Edits to a nanobody modelled against Immunity protein 40 domain-containing protein

The target was the Immunity protein 40 domain-containing protein from Bacteroidales.

Target sequence: MLTGFIASLCLSSKKSKSDRTLKSVSLELLGVNGFAYPRKEALKIANRYFNSNKSILGGDVYKLVNGRIESTSDSWYCDRKVSESSYDYVVRSYHIAYDYIRDYPDKANTFFSIVIEQIEDEI

Starting nanobody (both chains are numbered sequentially): EVQLQASGGGLVQAGGSLRLSCAASGSISSDDTMAWYRQSPGKERELVAKSLYRYTYYADSVKGRFTISNDAAKNTVDLQMNSLKPEDTAVYYCNAYLLYDDDDDDDVEDVWGQGTQVTVSS

Computed backbone of the complex, before any changes:
């Protein structure tokens, strides 16, 4: 997967249609490993995590100001309830994340990071 | 541009049933959400049912009585309302939240249909 994407991106660097919509911002300048994404891409990522049965622990909101990524200090979280099944938690955490990102007051240059529960399969 | 048209409202006795239908003028993709909301006089609009990707969500007040379903052949999302109560009296609104599956920009669209009145008499 990774190798195929790298080769494909190199070969498709001349893509004509609005390829400037590639929308991620590295959080490295803030000392954070990972990326933040604009609303549309963040929602698609949340859908992908939901389809993979991943629970969304929460996320953070950032703004790009004069070419530099800055934290807004806005965030959301969703802790698993004591009696909640893993499936119910996946569904609820997705719902909360999706609605937060959808309903966040839309301003230009707003980006979202999403944090999932990291569970490694042994098989 | 997608437009939504809600229909199926009316007057019904408590305990009765109604089926609301929301017709979309364009294609709705698997990344899009469809929902029904309602609003009673003097109250805020509230979510009733939502169709997410492959799952459905219902407000606690309607669970077990209302069913949201998609009809791909008619390009509609329907709300079957059973065991209706006077408390269900409201204007019902269909909503779509579109992510547009293209790479051109970072646009989303929040589309609302016209409301349809449901009145449940005691």
């Amino acid at each position: 997967m990774l190798t195929g994407f790298i080769a494909s991106l190199c070969l498709s660097s001349k893509k004509s249609k609005s390829d400037r919509t590639l929308k991620s911002v590295s959080l490295e300048l803030l000392g954070v490993n990972g990326f933040a994404y604009p609303r549309k891409e963040a929602l698609k990522i949340a859908n992908r995590y939901f389809n993979s049965n991943k629970s969304i622990l929460g996320g953070d909101v950032y703004k790009l100001v004069n070419g530099r990524i800055e934290s807004t200090s806005d965030s959301w979280y969703c802790d698993r309830k004591v009696s909640e099944s893993s499936y119910d938690y996946v569904v609820r955490s997705y719902h909360i994340a999706y609605d937060y990102i959808r309903d966040y007051p839309d301003k230009a240059n707003t980006f979202f990071s999403i944090v999932i529960e990291q569970i490694e399969d042994e098989i | 541009e997608v437009q939504l048209q809600a229909s199926g409202g009316g007057l019904v006795q408590a305990g009765g049933s109604l089926r609301l239908s929301c017709a979309a003028s364009g294609s709705i993709s698997s990344d899009d959400t469809m929902a029904w909301y309602r609003q009673s006089p003097g109250k805020e609009r509230e979510l009733v049912a939502k169709s997410l990707y492959r799952y459905t969500y219902y407000a606690d007040s309607v669970k077990g009585r209302f069913t949201i379903s998609n009809d791909a052949a008619k390009n509609t999302v329907d709300l079957q309302m059973n065991s209706l109560k006077p408390e269900d009296t409201a204007v019902y609104y269909c909503n779509a939240y579109l992510l547009y599956d293209d790479d051109d920009d970072d646009d989303v669209e929040d589309v609302w249909g016209q409301g349809t009145q449901v009145t449940v008499s005691s």

All structures and binding effects described here were computed, and none were measured.

The first candidate carried Y53D + V108T. The binder's Tyr53, in CDR2, had hydrogen-bonded to and rested against target Asn51, and Val108, in CDR3, had lain against target Lys40. From what the model said, the pair likely enhanced binding, and this candidate became the template, the design on which further edits were made. Asp53 only grazed target Asn47 and Asn51, while Thr108 kept the Lys40 contact. The binder's Asp104 and Asp105 newly reached Lys40 and Thr21, respectively, although its Asp101 lost a salt bridge to Lys44. The gain may have come from CDR3 resettling, but neither edit was tested alone.

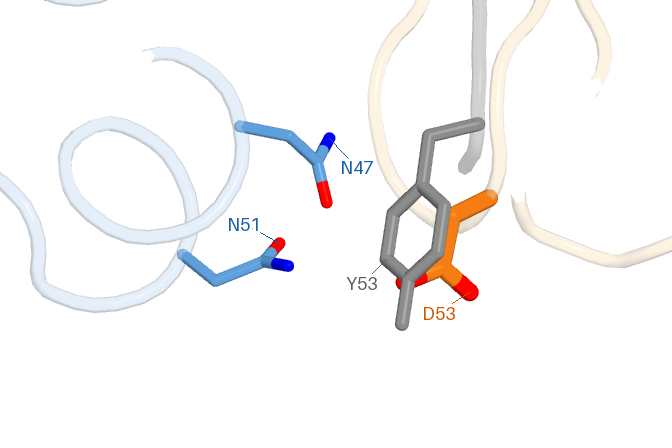
Y53D beside target Asn47 and Asn51, with the old side chain gray, the new one orange and target residues blue. The close-ups each come from a single predicted structure, whose polar contacts are dashed; some don't hold up in repeat predictions, and the text doesn't count them.

Next came Y55W + D105M. The binder's Tyr55 had packed against target Phe50, Tyr94 and His95, hydrogen-bonding to the last. Its Asp105 had touched target Thr21, Pro38 and Arg39 and bonded to the backbone of Arg39 and Lys40. In this variant, the predicted interaction was greatly weakened. Trp55 kept Phe50 but traded Tyr94 and His95 for Tyr87, Val91 and Asn51, and Met105 touched only Lys23. The larger ring may have fitted poorly, and methionine could not replace the carboxylate's hydrogen bonds.

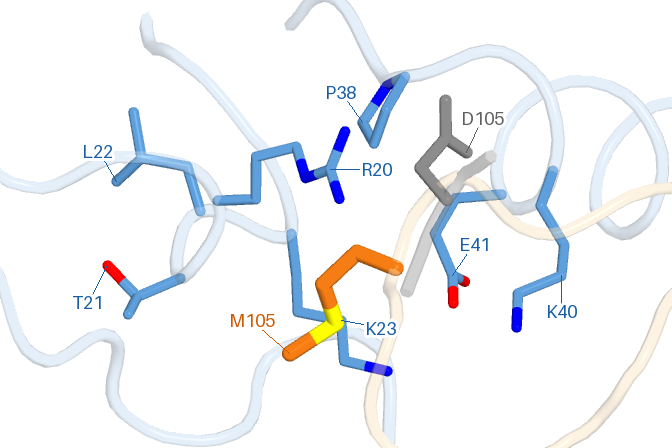
D105M among target Arg20 to Lys23, Pro38, Lys40 and Glu41.

D103L + D107S changed two CDR3 aspartates. Asp103 had formed a salt bridge with target Lys23 and a backbone hydrogen bond to Thr21, while Asp107 had only brushed Lys40. For this variant, the computed strength of binding shrank. Ser107 lay against Lys40, but Leu103 found no stable partner. Losing a charge pair with this basic target loop was a plausible cause.

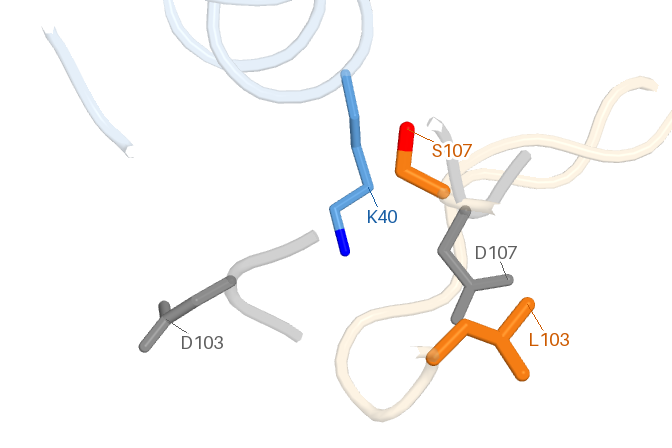
D103L + D107S with target Lys40, the earlier binder overlaid on the new pose.

Y57H replaced a CDR2 tyrosine that had rested on target His95. Once it was introduced, the modelled interaction weakened sharply. His57 still touched His95, but the binder shifted, and its Tyr55 lost both the Tyr94 contact and the hydrogen bond to His95. The larger tyrosine ring probably helped hold CDR2 in register on this helix.

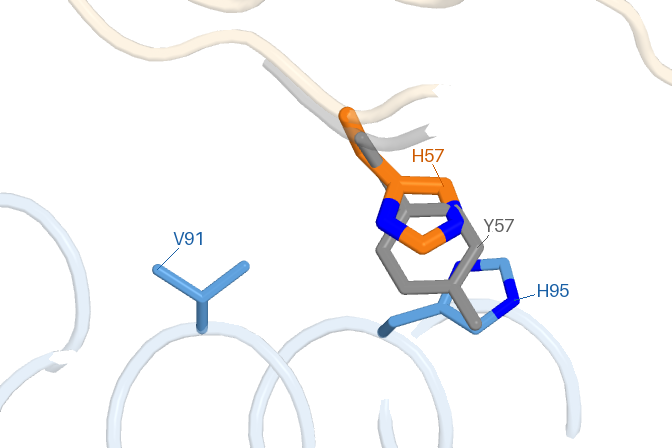
Y57H beside target Val91 and His95.

T33L altered a CDR1 threonine that had hydrogen-bonded to target Tyr98. The variant was predicted to bind more tightly than the template and took its place. Leu33 packed against Tyr98, with no changes noted elsewhere. Nonpolar contact apparently suited this aromatic ring better than a hydrogen bond for which water could compete.

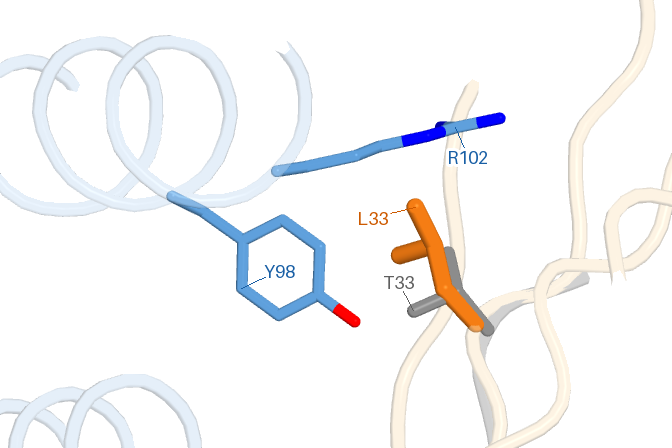
T33L beside target Tyr98 and Arg102.

Y55M + Y97I exchanged two binder tyrosines. Tyr55 had contacted target Phe50, Tyr94 and His95, and Tyr97, in CDR3, had lain against Tyr98 and Arg102. According to the structural model, the edits greatly decreased binding. The binder could not be placed reliably, so its new contacts were unknown. Flexible or branched aliphatic chains may have been poor substitutes for broad, flat rings.

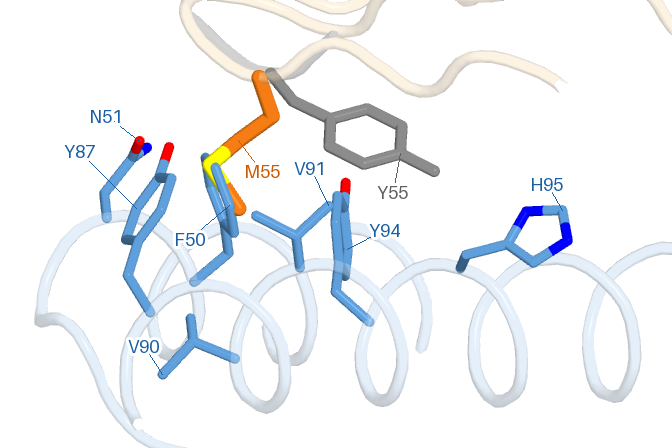
Y55M near target Phe50, Val91, Tyr94 and His95, the variant overlaid on the earlier pose.

The next candidate combined Y57T + L99Y + D106Y. The binder's Tyr57 had touched target His95, its Leu99 had touched Lys40 and Leu43, and its Asp106 had sat near the like charge of the target's own Asp106. The model indicated that these edits likely diminished binding severely, and it gave no dependable pose. Any relief of repulsion may have been outweighed by the lost ring at 57 or the added bulk at 99 and 106.

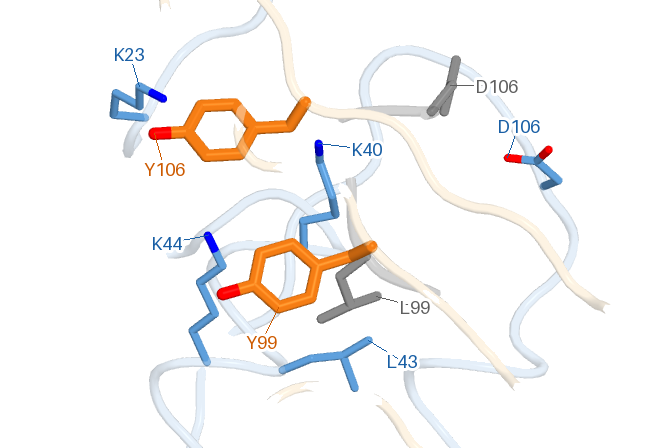
L99Y and D106Y near target Lys23, Lys40, Leu43, Lys44 and Asp106, the variant overlaid on the earlier pose.

L52I reshaped a CDR2 leucine that had packed against target Tyr98. In the L52I variant, the predicted interaction was weakened. Ile52 kept that contact, and the binder gained hydrogen bonds to Asn47 and His95, while its Asp105 slipped off Arg39. These mixed changes did not clearly explain the decline.

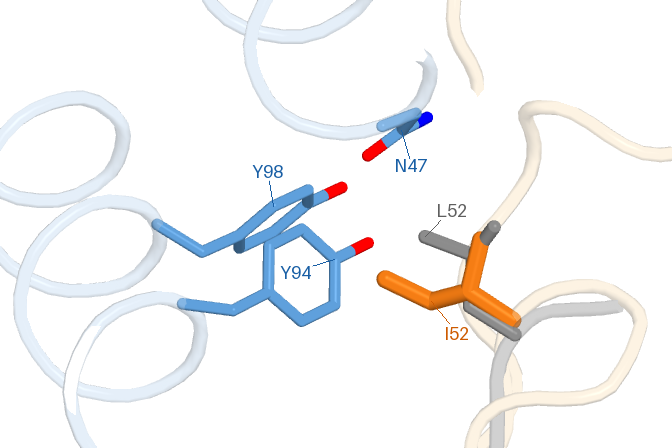
L52I beside target Asn47, Tyr94 and Tyr98.

L52V + D105G + D107S followed. The binder's Leu52 had rested on target Tyr98, Asp105 had engaged Thr21 and the stretch from Pro38 to Lys40, and Asp107 had skimmed Lys40. For this variant, the computed strength of binding grew, and it became the template. Val52 and Ser107 made only glancing contacts, and Gly105 formed a backbone-to-backbone hydrogen bond with Thr21. The binder's Asp31 gained hydrogen bonds to Asn47 and its Leu99 reached Lys44, although Tyr55 and Tyr97 each lost a packing contact. Glycine's flexibility and reduced crowding of negative charge may have helped CDR3 settle, but the edits' shares were not resolved.

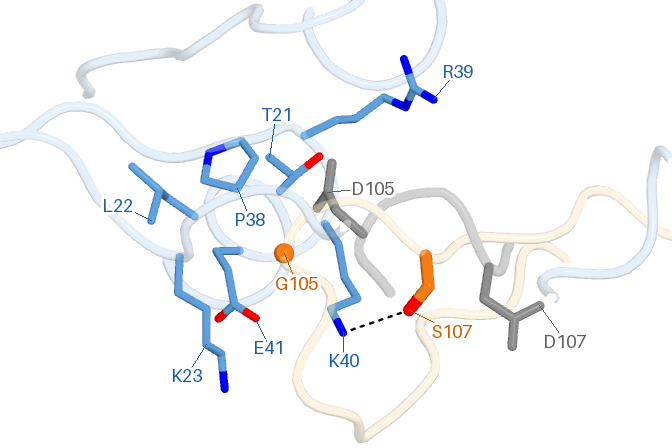
D105G and D107S near target Thr21 to Lys23 and Pro38 to Glu41.

S107E replaced the binder serine that had just grazed target Lys40. Once it was introduced, the modelled interaction weakened. Glu107 scarcely reached Arg20 and Lys40, and the binder's Asp104 lost its salt bridge to Lys15 and its contacts with Arg20 and Thr21. The added charge seemed to unsettle the acidic loop without finding a firm partner.

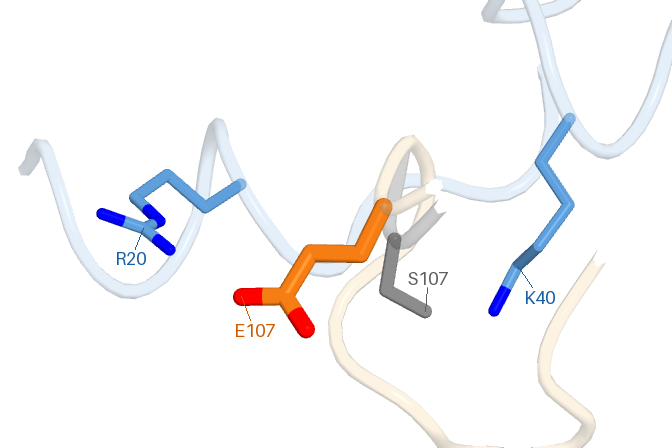
S107E beside target Arg20 and Lys40.

D31R + D106Y removed two binder acids. Asp31, in CDR1, had hydrogen-bonded to target Asn47 through side chain and backbone, and Asp106 by now touched Thr21 and formed a salt bridge with Arg39. The variant was predicted to bind far less tightly than the template, and its placement was uncertain. Arginine may have been repelled by nearby target lysines, and tyrosine could not keep the salt bridge.

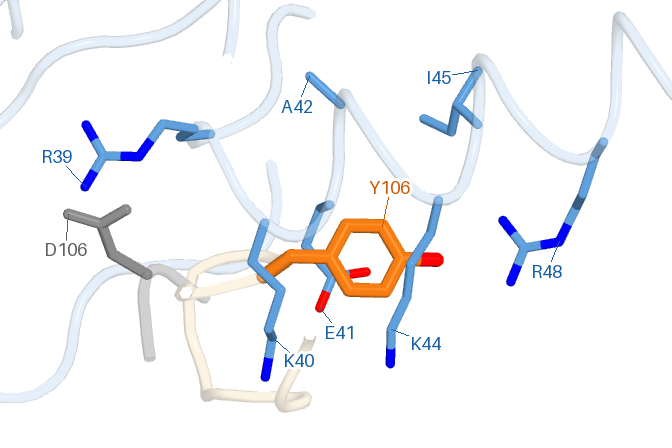
D106Y near target Arg39, Lys40, Glu41 and Lys44, the variant overlaid on the earlier pose.

S107D restored the original aspartate where the binder's serine had lightly touched target Lys40. According to the structural model, it decreased binding. Asp107 lay against Lys40, but the salt bridge from the binder's Asp104 to Lys15 disappeared, as it had with glutamate. This isolated a predicted benefit of serine in this template, perhaps because another acid disturbed its neighbors.

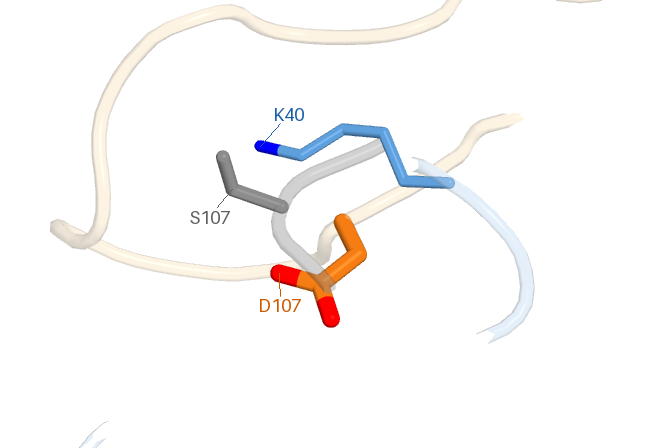
S107D beside target Lys40.

The next candidate carried D53Q + N95Q + S107W. The binder's Asp53 and Ser107 had been in faint contact with target Asn51 and Lys40, respectively, and its Asn95 had hydrogen-bonded to Arg102. From what the model said, the combination likely diminished binding greatly. Gln53 bonded to Asn51 and Trp107 lay along target Lys15 to Lys17, but Gln95 hardly reached Arg102. The binder shifted, its Tyr100 and Asp102 lost bonds to Lys40, and its Asp104 lost Lys15. The new contacts apparently did not repay the loss of these anchors.

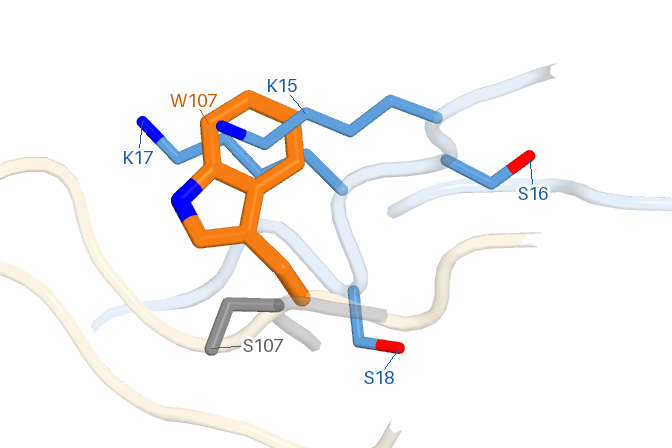
S107W beside target Lys15 to Ser18, the earlier binder overlaid on the new pose.

D103W replaced a binder aspartate that had by then paired with target Arg20. In this variant, the predicted interaction was weakened. Trp103 merely brushed Ser12, and the binder's neighboring Asp102 and Asp104 lost their salt bridges to Lys40 and Lys15. As with leucine earlier, a hydrophobic side chain seemed ill suited to this charged region.

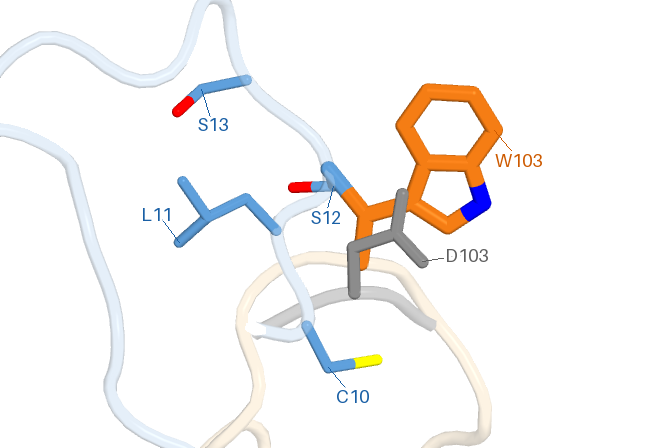
D103W near target Cys10 to Ser13, the earlier binder overlaid on the new pose.

Y97I was then tried alone, at a binder tyrosine that had packed against target Leu43 and Arg102. For this variant, the computed strength of binding shrank markedly, and no reliable pose emerged. Isoleucine probably could not span the two target helices or offer arginine an aromatic face. This edit alone could have accounted for the result of Y55M + Y97I.

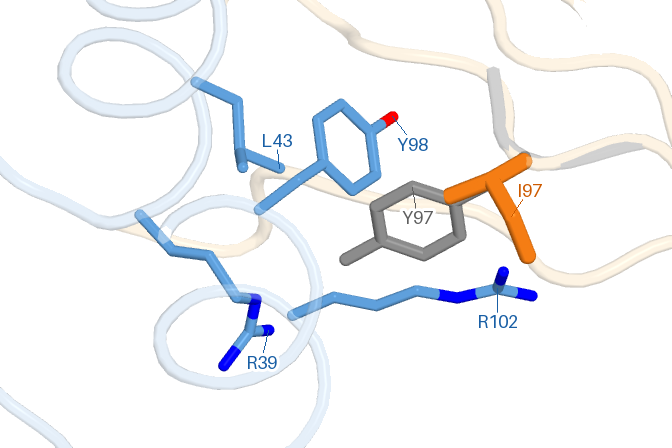
Y97I among target Arg39, Leu43, Tyr98 and Arg102, the variant overlaid on the earlier pose.

L33R + L99S + D104Y came next. The binder's Leu33 had rested on target Tyr98, and Leu99 on Lys40, Leu43 and Lys44. Its Asp104 had paired with Lys15, touched Arg20 and hydrogen-bonded to Thr21 and Lys40. Once the edits were introduced, the modelled interaction weakened drastically, leaving the pose unresolved. Two nonpolar contacts and a well-connected acid were changed together, and any of them could have been responsible.

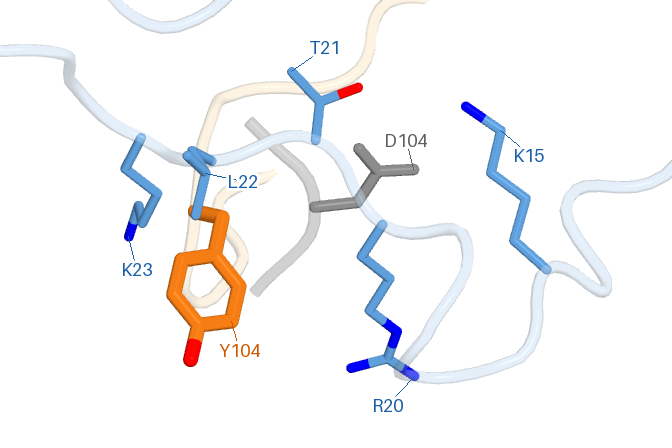
D104Y near target Lys15 and Arg20 to Lys23, the variant overlaid on the earlier pose.

D102Q neutralized a binder aspartate that had held target Lys40 by a salt bridge and a backbone hydrogen bond. The variant was predicted to bind less tightly than the template. Gln102 kept only marginal contact with Lys40, and the binder's Asp104 lost Lys15, Arg20 and Thr21. The charge pair probably helped position the adjoining loop.

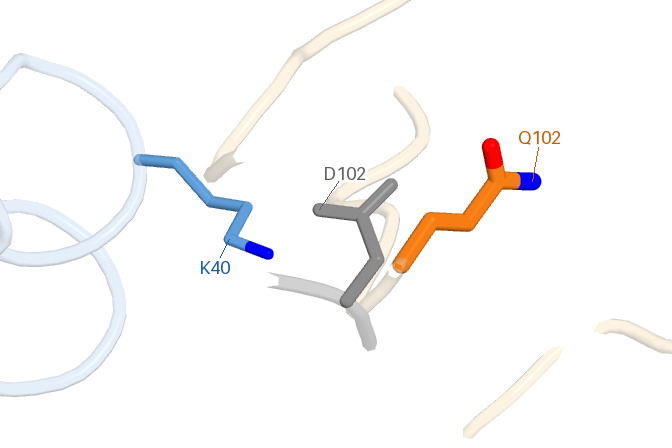
D102Q beside target Lys40.

D31H + K50L + Y57Q spanned CDR1 and CDR2. The binder's Asp31 had bonded to target Asn47, Lys50 had bonded to His95 and formed a salt bridge with Asp99, and Tyr57 had rested on His95. According to the structural model, the edits decreased binding by a wide margin, and no trustworthy pose was found. Leucine could make neither of lysine's polar contacts, but losing the ring at 57 might have been enough by itself.

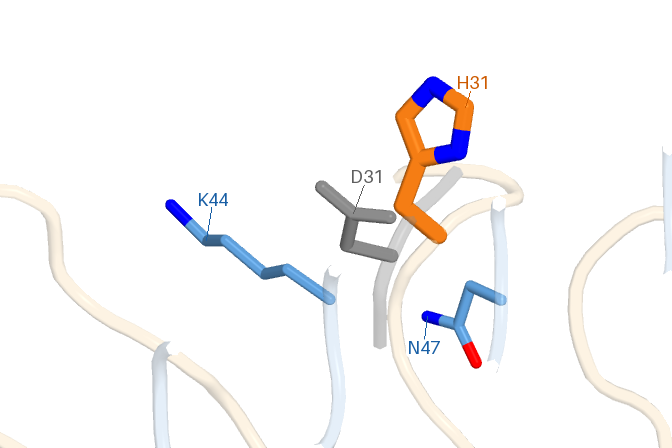
D31H near target Lys44 and Asn47, the variant overlaid on the earlier pose.

The best design was therefore the template carrying T33L + L52V + Y53D + D105G + D107S + V108T. It was predicted to bind far better than the starting nanobody, and its interface was modelled with confidence.

Final sequence: EVQLQASGGGLVQAGGSLRLSCAASGSISSDDLMAWYRQSPGKERELVAKSVDRYTYYADSVKGRFTISNDAAKNTVDLQMNSLKPEDTAVYYCNAYLLYDDDDGDSTEDVWGQGTQVTVSS

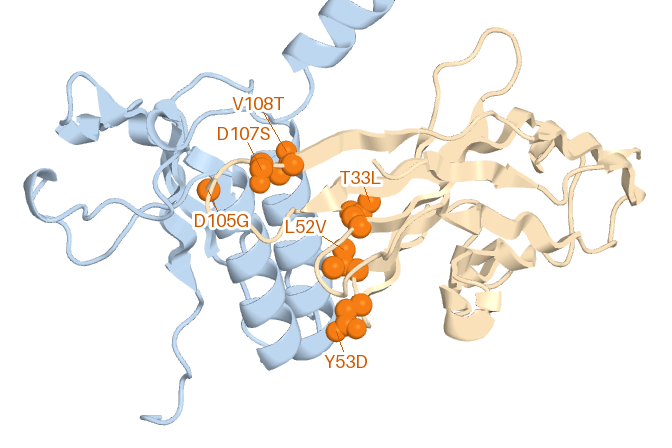
The final complex, with the target pale blue, the binder pale orange and side chains that differ from the start as orange spheres.

Against the target's helices, the predictions favored aromatic and nonpolar binder side chains: Tyr57 on His95, Tyr97 on Leu43 and Arg102, and Leu33 on Tyr98, each supported by a single edit. Tyr55 on Phe50, Val91 and Tyr94 and Leu99 on Lys40, Leu43 and Lys44 also looked important, though they were changed only in combinations. Polar contacts completed this face, from binder Asp31 to Asn47, Lys50 to His95 and Asp99, and Asn95 and Asp110 to Arg102.

Against the target's basic residues, the predictions favored well-placed CDR3 acids: Asp102 for Lys40 and Asp103 for Arg20, and, on less direct evidence, Asp104 for Lys15 and Asp106 for Arg39. These worked best with a small, neutral serine at 107 and, in the same design, glycine at 105. The predictions argued against adding an acid at 107, replacing the paired acids with neutral or bulky residues, putting isoleucine at 52, and giving up the tyrosine at 57 or 97.